# Substitutions in an antibody Fv against a TPR-containing zinc protease

The target is a Zn-dependent protease with TPR repeats from Enterobacteriaceae, possibly a single domain of it.

Target sequence: MGSNNYDLARKTLQPLLSADPQNAWYLDLATDIDLGQKKTADAINRLKNAREIRTNPVLQLNLANAYLQGGQAAEAAQILNRYTFSYKDDSNGWDSAGAG

Starting Fv, with heavy chain (HC) and light chain (LC) each numbered sequentially: VH: EVQLLESGGGLVQPGGSLRLSCAASGFTFSLYGMSWVRQAPGKGLEWVSAIIALGIPTYYADSVKGRFTISRDNSKNTLYLQMNSLRAEDTAVYYCAKGRSSFFGLDFWGQGTLVTVSS VL: DIQMTQSPSSLSASVGDRVTITCRASQSIIIPLNWYQQKPGKAPKLLIYAAVILQSGVPSRFSGSGSGTDFTLTISSLQPEDFATYYCQQVRDYPWTFGQGTKVEIK

Backbone model:
């Protein structure tokens, strides 16, 4: 029954996502549900097809996480390199991947 | 497993500054949003600030906006809170907390560090 | 700002009782609502996120329900270790806000 919390969450989410299919909050939750249920391919496919995937960093990081959990480390790294190094902070510590 | 360890709290006079640090381990730090949440003695929880995994955007409670700055160094797995122009009402235990994502649930919390602002 | 109002502020109950805590948002938040447990001197623990999803490692006697403005945390059979203060939190809009807390005392 504890694992069925994901099924209840998906049932609650389904009409919301149907009404607003590009909503970043709904897509973020859908990803969490899919990954919790080990449905990494479903998460990857949904995120790759999201209209805002290229412009919304939350969706990009969700896709990177889905790639990592699916064993696709190279694809995750390409995303993380594009986003992790697009912003500087006050420290001199750039990420070891190097791209800005 | 997941560990968050706050440091940098202490006693400071009104108008002073402190910088809090939170050392993270046991997870891929760069994937997750982070928050600072505070709790005044005997009071409830108050969200202070959040930062998404990229380090921008940053967000603040109105009570601290303009005085506090959240930042992160993903290469050092460290979250920071720079607190300037401190006031007596900023006295609290400050918790570092990890998000499950940018939007949902603070699933791991540090032990907190006490900041006391007193003459 | 979205204000969160918890009810009751405190309650006393016996081990084995069904306990219900409510949280009302000042405007619709639909789904981004979390519940936390905090014991004296300890950091909060996440119990429920997205109103209904049980966090890993949390006992199945805890459940969440609701959407929109009215949300409920239920403990189906109260245990001695459930003596704590419980907080809801909305994460729909910044600033994120917590309810004022509900203290649960064991008779």
């Amino acid at each position: 029954m504890g694992s069925n919390n994901y099924d209840l969450a998906r049932k609650t989410l389904q009409p919301l996502l149907s009404a607003d299919p590009q909503n970043a909050w709904y897509l973020d939750l859908a990803t969490d549900i899919d990954l919790g249920q080990k449905k990494t391919a479903d998460a990857i496919n949904r995120l790759k097809n999201a209209r805002e995937i290229r412009t919304n960093p939350v969706l990009q990081l969700n896709l990177a996480n889905a790639y990592l959990q699916g064993g696709q480390a190279a694809e995750a790294a390409q995303i993380l390199n594009r986003y992790t190094f697009s912003y500087k902070d006050d420290s001199n510590g750039w990420d070891s991947a190097g791209a800005g | 497993e997941v560990q968050l360890l706050e440091s940098g709290g202490g006693l400071v006079q009104p108008g002073g500054s402190l910088r809090l640090s939170c050392a993270a381990s046991g997870f891929t730090f760069s994937l997750y949003g982070m928050s600072w949440v505070r709790q005044a003695p005997g009071k409830g929880l108050e969200w202070v600030s959040a930062i998404i995994a990229l380090g921008i955007p940053t967000y603040y409670a109105d009570s601290v906006k303009g005085r506090f700055t959240i930042s992160r160094d993903n290469s050092k797995n460290t979250l920071y809170l720079q607190m300037n122009s401190l006031r007596a009402e900023d006295t609290a235990v400050y918790y570092c907390a990890k998000g499950r994502s940018s939007f949902f649930g603070l699933d791991f919390w540090g032990q907190g560090t006490l900041v006391t602002v007193s003459s | 700002d979205i204000q969160m109002t918890q009810s009751p502020s405190s309650l006393s109950a016996s081990v084995g009782d069904r306990v219900t805590i409510t949280c009302r948002a000042s405007q619709s938040i639909i789904i981004p609502l979390n519940w936390y447990q905090q014991k004296p001197g300890k950091a909060p623990k996440l119990l429920i996120y997205a109103a209904v999803i049980l966090q890993s490692g949390v006992p199945s006697r805890f459940s969440g329900s609701g959407s929109g403005t009215d949300f409920t945390l239920t403990i189906s059979s109260l245990q001695p270790e459930d003596f704590a203060t419980y907080y809801c939190q909305q994460v729909r809009d910044y600033p994120w806000t917590f309810g004022q807390g509900t203290k649960v005392e064991i008779k």

All structures and outcomes here come from computation, and none has been measured.

## Trial 1

Which direction does predicted affinity move with HC p.Arg100Asn?

Result: Downward. The substitution replaces a long, positive CDR-H3 side chain with a short, neutral amide. Neither version can be placed reliably on the target, so contacts cannot explain the loss. The starting design remains the running best.

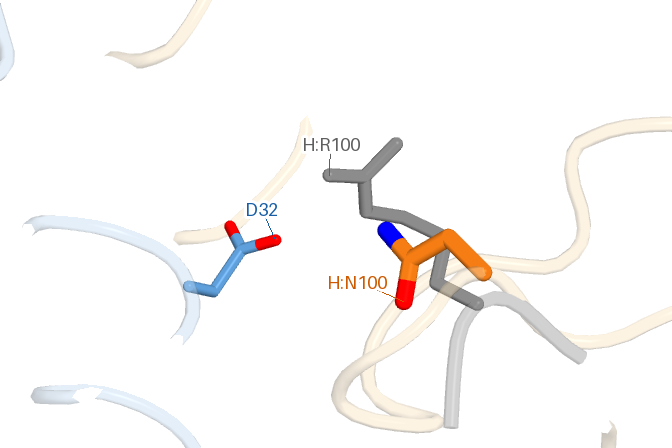
HC p.Arg100Asn beside target Asp32, with the old side chain gray, the new one orange and target residues blue. In every panel, a dashed line is a polar contact in that particular model; the text follows the consensus of the predictions, so the two can differ.

## Trial 2

Would you expect HC p.Arg100Gln to destabilise the complex?

Result: Yes, the modelled complex is destabilised. Glutamine reaches farther than asparagine, but the binding position stays uncertain. Both amides lack arginine's charge, which may be what matters. HC Arg100 stays.

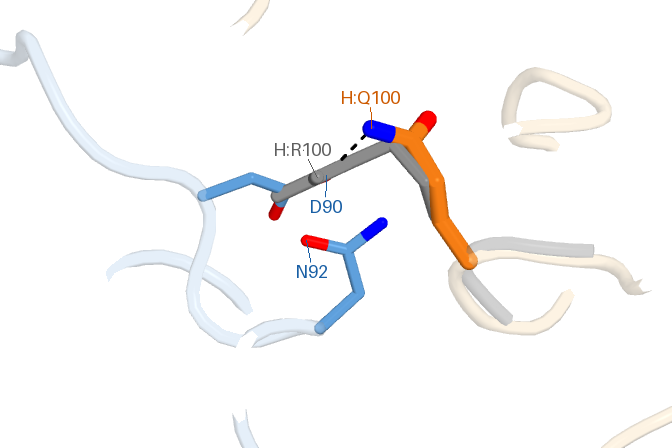
HC p.Arg100Gln with target Asp90 and Asn92, the old binder overlaid on the new pose.

## Trial 3

What is the net effect on binding of HC p.Leu54Asn?

Result: A predicted net gain. Where the leucine version has no dependable placement, this CDR-H2 asparagine rests against target Tyr83. A smaller, polar side chain plausibly suits the place where a target helix gives way to a loop. The variant becomes the running best.

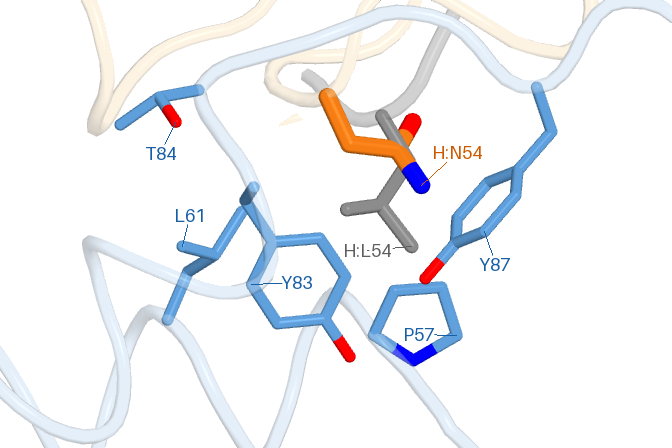
HC p.Leu54Asn with target Pro57, Leu61, Tyr83, Thr84 and Tyr87.

## Trial 4

Does HC p.Pro57Ile make the association less stable?

Result: Yes, the computed association is less stable. The CDR-H2 proline makes no consistent target contact, yet with isoleucine the whole pose becomes uncertain. Proline restricts the backbone and may hold the loop in a useful shape. It is retained.

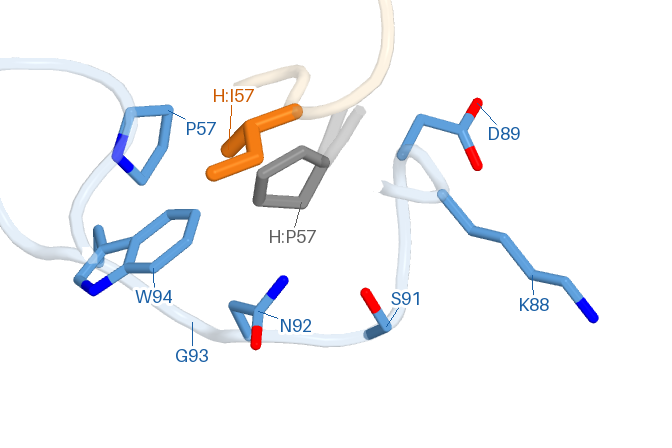
HC p.Pro57Ile with target Pro57, Lys88, Asp89 and Trp94.

## Trial 5

Which way does predicted affinity move with HC p.Ala53Gly + LC p.Arg92Lys?

Result: Sharply upward. In CDR-H2, HC Ala53 lies against target Leu61, whereas glycine only grazes Leu61 and Tyr83. LC position 92, in CDR-L3, has no lasting contact with either side chain.

The binder shifts. HC Asn74 gains a hydrogen bond to the target Tyr83 backbone, HC Phe103 meets target Ala24, and HC Phe104 meets target Asp32. Removing a methyl group may let the binder settle closer, though this trial cannot separate the two substitutions. Both carry forward.

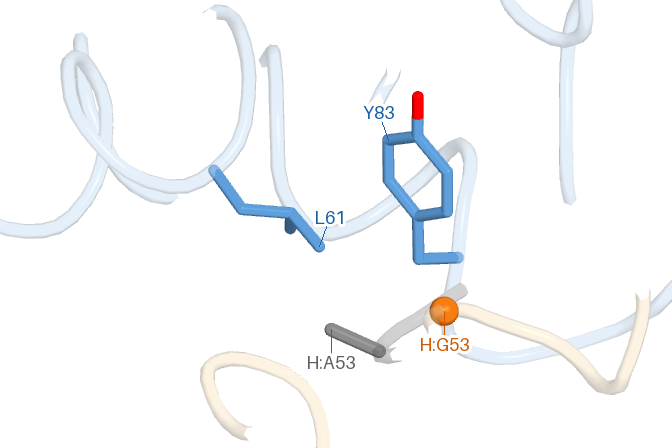
HC p.Ala53Gly with target Leu61 and Tyr83.

## Trial 6

Would you expect HC p.Phe104Arg to destabilise the complex?

Result: Yes, the prediction is a large destabilisation. This CDR-H3 phenylalanine covers target Trp25, Asp28, Leu29 and Asp32. Arginine holds none of them, the pose moves, and HC Phe103 leaves target Ala24. Despite the nearby acids, the spot seems to need a nonpolar side chain. The running best is unchanged.

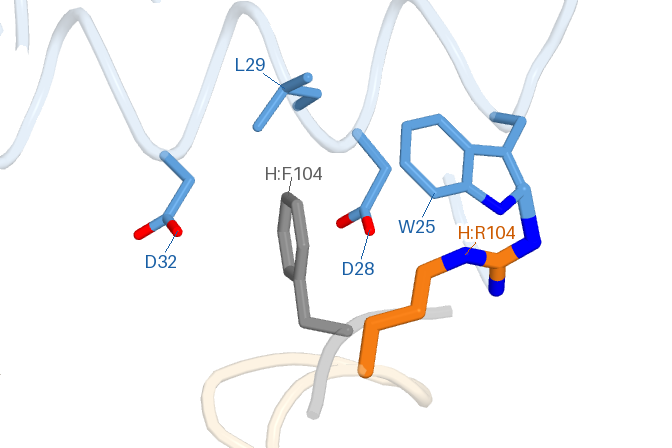
HC p.Phe104Arg with target Trp25, Asp28, Leu29 and Asp32.

## Trial 7

What is the net effect on binding of HC p.Gly53Met?

Result: A large predicted loss. Methionine presses against target Gln60, Leu61 and Tyr83, where glycine makes only glancing contact. The binder moves, bringing HC Leu31 to target Leu68 and HC Pro57 to target Pro57.

However, HC Asn54 and HC Asn74 lose their hold on target Tyr83, and HC Phe104 leaves target Asp32. The added bulk probably pries apart a better arrangement. Glycine stays.

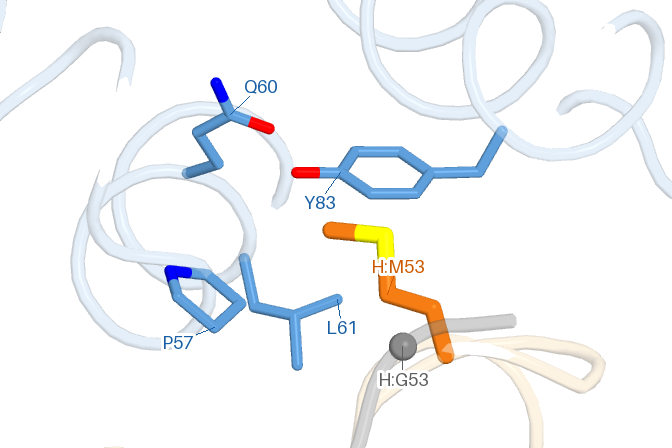
HC p.Gly53Met with target Pro57, Gln60, Leu61 and Tyr83.

## Trial 8

Does HC p.Leu31Gly + HC p.Asn54Glu make the association less stable?

Result: Yes, the modelled association is much less stable. HC Leu31, in CDR-H1, nestles against target Ala64, Asn65 and Leu80, while HC Asn54 touches target Tyr83 and hydrogen-bonds to Ser86. The variant has no reliable pose. Lost hydrophobic surface, the new negative charge or both could be responsible. Neither substitution is kept.

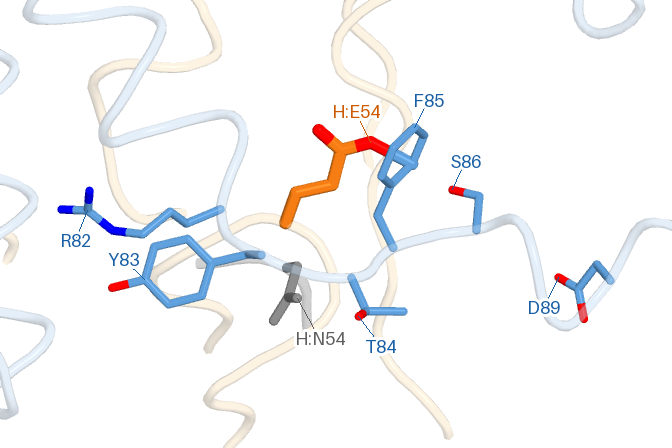
HC p.Asn54Glu with target Arg82, Tyr83, Ser86 and Asp89.

## Trial 9

Which direction does predicted affinity move with LC p.Tyr49Ser?

Result: Downward. This framework tyrosine lies against target Asp32 and hydrogen-bonds to it. Serine also has a hydroxyl but is apparently too short to reach. LC Ile31 loses target Leu16 and LC Ala50 loses target Leu29, while LC Ile53 picks up target Tyr6. The tyrosine remains.

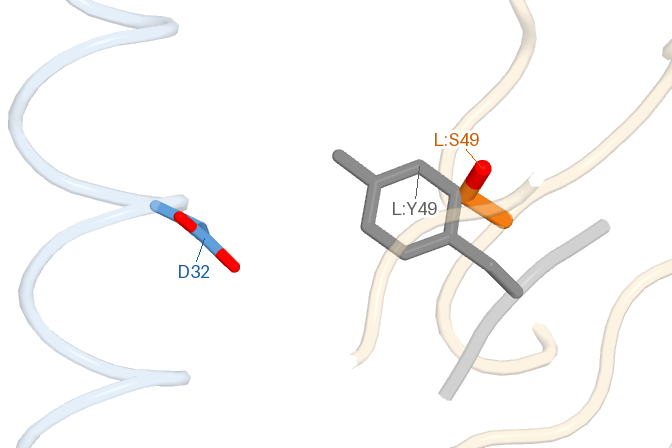
LC p.Tyr49Ser with target Asp32.

## Trial 10

Would you expect LC p.Val91Ile to destabilise the complex?

Result: No, the complex is predicted to be stabilised. In CDR-L3, valine just brushes target Trp25, whereas isoleucine sits against it, its extra carbon probably filling a gap. LC Ile31 trades target Trp25 for Leu29, LC Ile53 gains target Tyr6, and HC Phe104 loses target Asp32. This variant is the new running best.

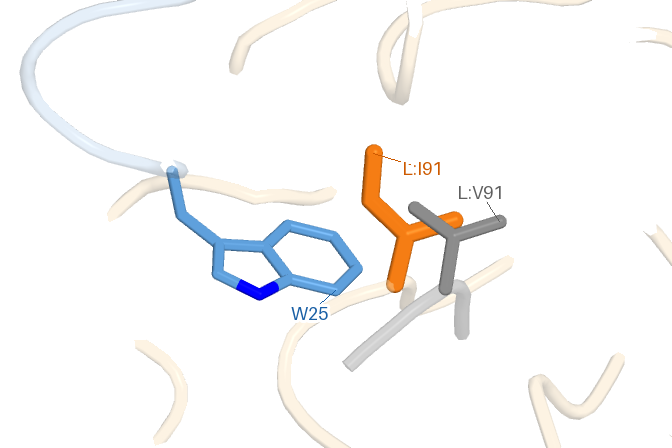
LC p.Val91Ile with target Trp25.

## Trial 11

What is the net effect on binding of LC p.Lys92Arg?

Result: Essentially none is predicted. Neither positive side chain engages the target steadily, although HC Asn54 gains contact with target Pro57. Because this restores the starting residue at little cost, HC Gly53 is the likelier source of the gain in trial 5. The running best keeps lysine.

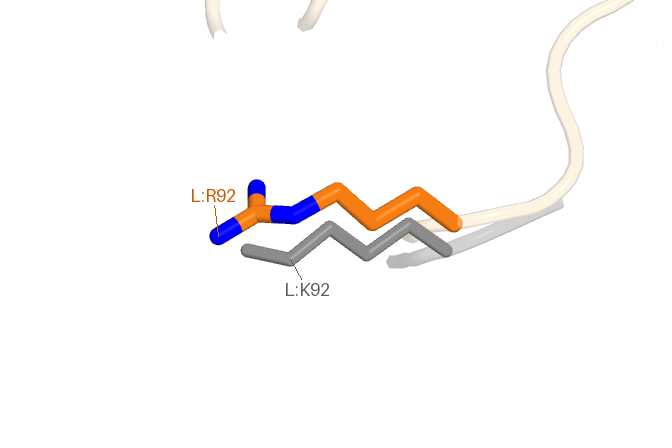
LC p.Lys92Arg, with no target residue near enough to draw.

## Trial 12

Does HC p.Phe103Met make the association less stable?

Result: Yes, the computed association is far less stable. The CDR-H3 phenylalanine fits against target Ala24, Trp25, Asp28 and Val58, and its backbone hydrogen-bonds to Asp28. Methionine loses Ala24 and the hydrogen bond while keeping the rest. A rigid, flat ring probably fills this site and steadies the backbone better than a flexible chain. Phenylalanine stays.

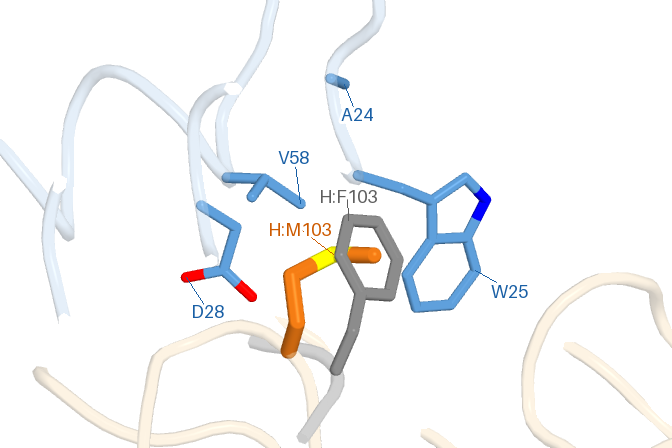
HC p.Phe103Met with target Ala24, Trp25, Asp28 and Val58.

## Trial 13

Which way does predicted affinity move with HC p.Leu31Pro + LC p.Leu54Pro?

Result: Steeply downward. HC Pro31 keeps target Asn65 but gives up Ala64 and Leu80. In CDR-L2, LC Leu54 skims target Ser3 and Asn4, whereas proline's backbone hydrogen-bonds to Asn5.

The pose shifts, and the HC Ser102 backbone bonds to target Asp28. HC Asn54 loses its backbone hydrogen bond with target Tyr87, and HC Asn74 lets go of target Tyr83 and Thr84. Either proline could be distorting its loop, and neither carries forward.

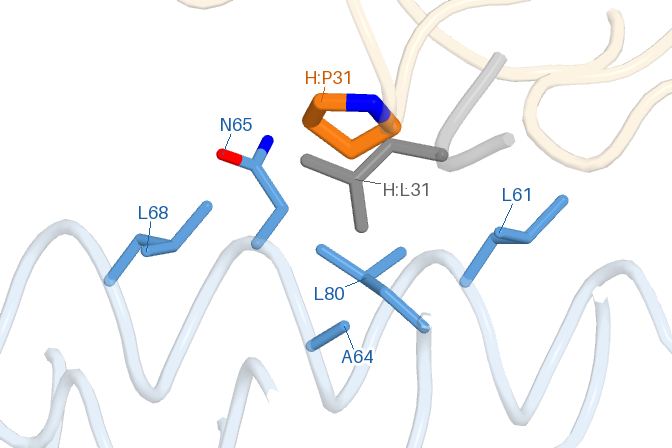
HC p.Leu31Pro with target Leu61, Ala64, Asn65, Leu68 and Leu80.

## Trial 14

Would you expect HC p.Gly53Asp + LC p.Ile31Phe to destabilise the complex?

Result: Yes, the modelled complex is strongly destabilised. In CDR-L1, phenylalanine touches target Ala9, Thr12 and Leu29, just as isoleucine does. HC Asp53 leans on target Tyr83, but HC Asn54 loses its backbone bond with target Tyr87, and HC Asn74 loses target Tyr83 and Thr84. The resemblance to trial 7 suggests crowding at HC position 53, though the phenylalanine may contribute. Both substitutions are dropped.

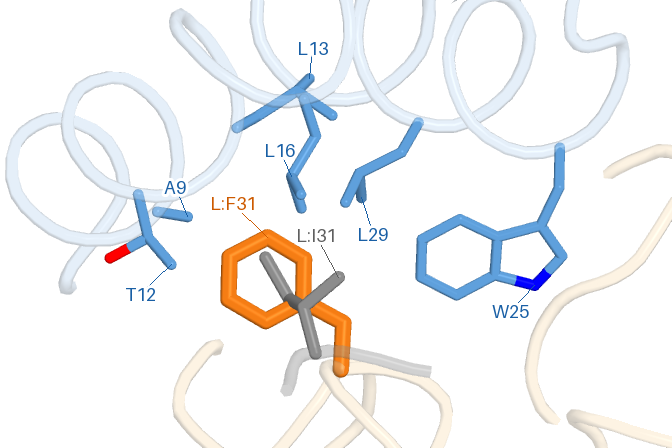
LC p.Ile31Phe with target Ala9, Thr12, Leu16, Trp25 and Leu29.

## Trial 15

What is the net effect on binding of LC p.Ile53Tyr?

Result: A large predicted loss. The CDR-L2 isoleucine tucks against target Tyr6 and Ala9, and with tyrosine the binder can no longer be placed with confidence. The ring may be too big to lie this close to the target's first helix. Isoleucine is retained.

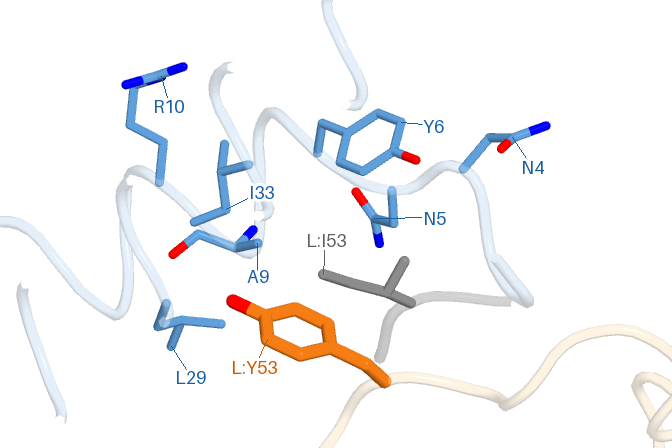
LC p.Ile53Tyr with target Asn4, Asn5, Tyr6, Ala9 and Leu29.

## Trial 16

Does HC p.Ser101Lys make the association less stable?

Result: Yes, it is predicted to be much less stable. This CDR-H3 serine hydrogen-bonds to target Asp28. Lysine instead reaches target Asp32 and forms a salt bridge, while HC Phe103 loses its packing against Asp28. The new charge pair apparently cannot repay the looser fit around Asp28. Serine stays.

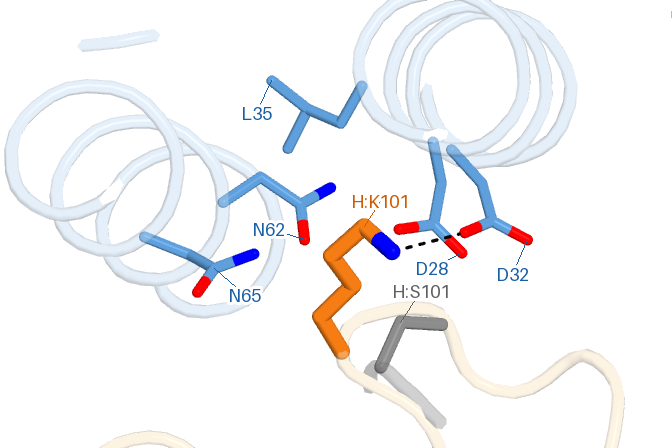
HC p.Ser101Lys with target Asp28, Asp32, Leu35, Asn62 and Asn65.

## Trial 17

Which direction does predicted affinity move with HC p.Phe104Leu?

Result: Upward. In the running best, phenylalanine touches target Trp25, Asp28 and Leu29. Leucine keeps Leu29 and exchanges the others for Asp32. The contacts alone do not explain the gain, but leucine, unlike arginine, stays nonpolar and may fit more comfortably than the ring. The variant becomes the running best.

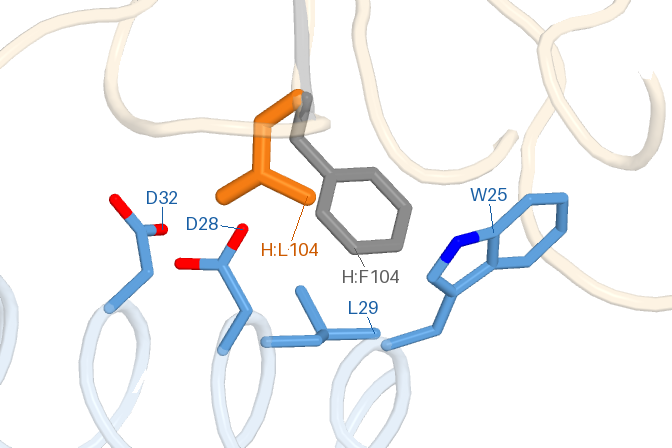
HC p.Phe104Leu with target Trp25, Asp28, Leu29 and Asp32.

## Trial 18

Would you expect HC p.Ser102Asp to destabilise the complex?

Result: Yes, the computed complex is destabilised. The CDR-H3 serine rests on target Val58, while aspartate makes only faint contact with target Asp28, Val58 and Leu61. A carboxylate is probably unwelcome between another acid and hydrophobic side chains. Serine is kept.

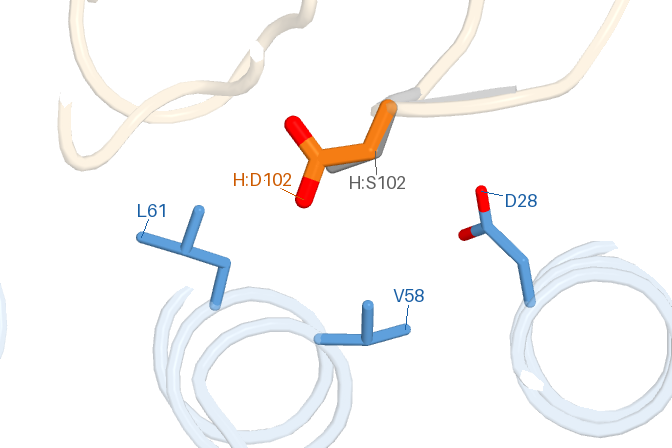
HC p.Ser102Asp with target Asp28, Val58 and Leu61.

## The overall best design

The design from trial 17 carries HC p.Ala53Gly + HC p.Leu54Asn + HC p.Phe104Leu + LC p.Val91Ile + LC p.Arg92Lys. It is predicted to bind far better than the start, and its interface is modelled with confidence.

Final sequence: VH: EVQLLESGGGLVQPGGSLRLSCAASGFTFSLYGMSWVRQAPGKGLEWVSAIIGNGIPTYYADSVKGRFTISRDNSKNTLYLQMNSLRAEDTAVYYCAKGRSSFLGLDFWGQGTLVTVSS VL: DIQMTQSPSSLSASVGDRVTITCRASQSIIIPLNWYQQKPGKAPKLLIYAAVILQSGVPSRFSGSGSGTDFTLTISSLQPEDFATYYCQQIKDYPWTFGQGTKVEIK

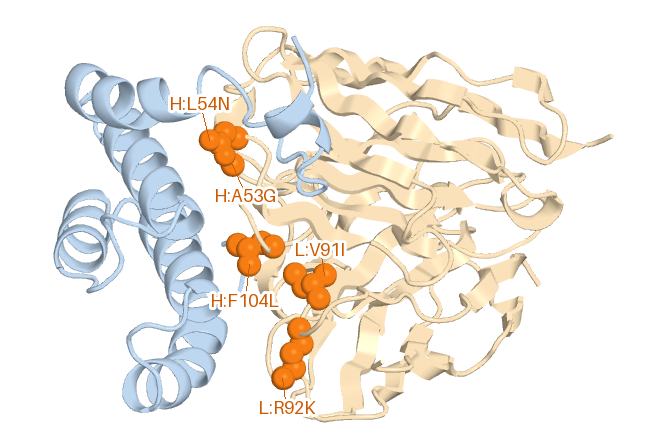
The whole final complex, with the target pale blue, the binder pale orange and side chains that differ from the start as orange spheres.

## What this target wants from a binder

Around target Trp25, Asp28 and Leu29, the predictions favor an aromatic ring at HC 103, leucine at HC 104 and small, neutral serines at HC 101 and 102. Target Asp32 takes a hydrogen bond from LC Tyr49 and, in the final model, a salt bridge from HC Arg100. Isoleucine is preferred to valine at LC 91, although its Trp25 contact is not evident in that model.

On one flank, the models favor HC Leu31 against target Leu61, Ala64, Asn65 and Leu80, with glycine at HC 53, asparagine at HC 54 and proline at HC 57. This arrangement appears to let the HC framework hydrogen-bond to target Tyr83, Thr84 and Ser86. On the other flank, compact hydrophobic residues, including LC Ile31 and LC Ile53, line the target's first helix.

The predictions argue against bulk at HC 53 or LC 53, charge at HC 101, 102 or 104, and giving up HC Arg100, HC Phe103 or LC Tyr49. An added contact, even a salt bridge, is unlikely to help if it disturbs the fit of its neighbours.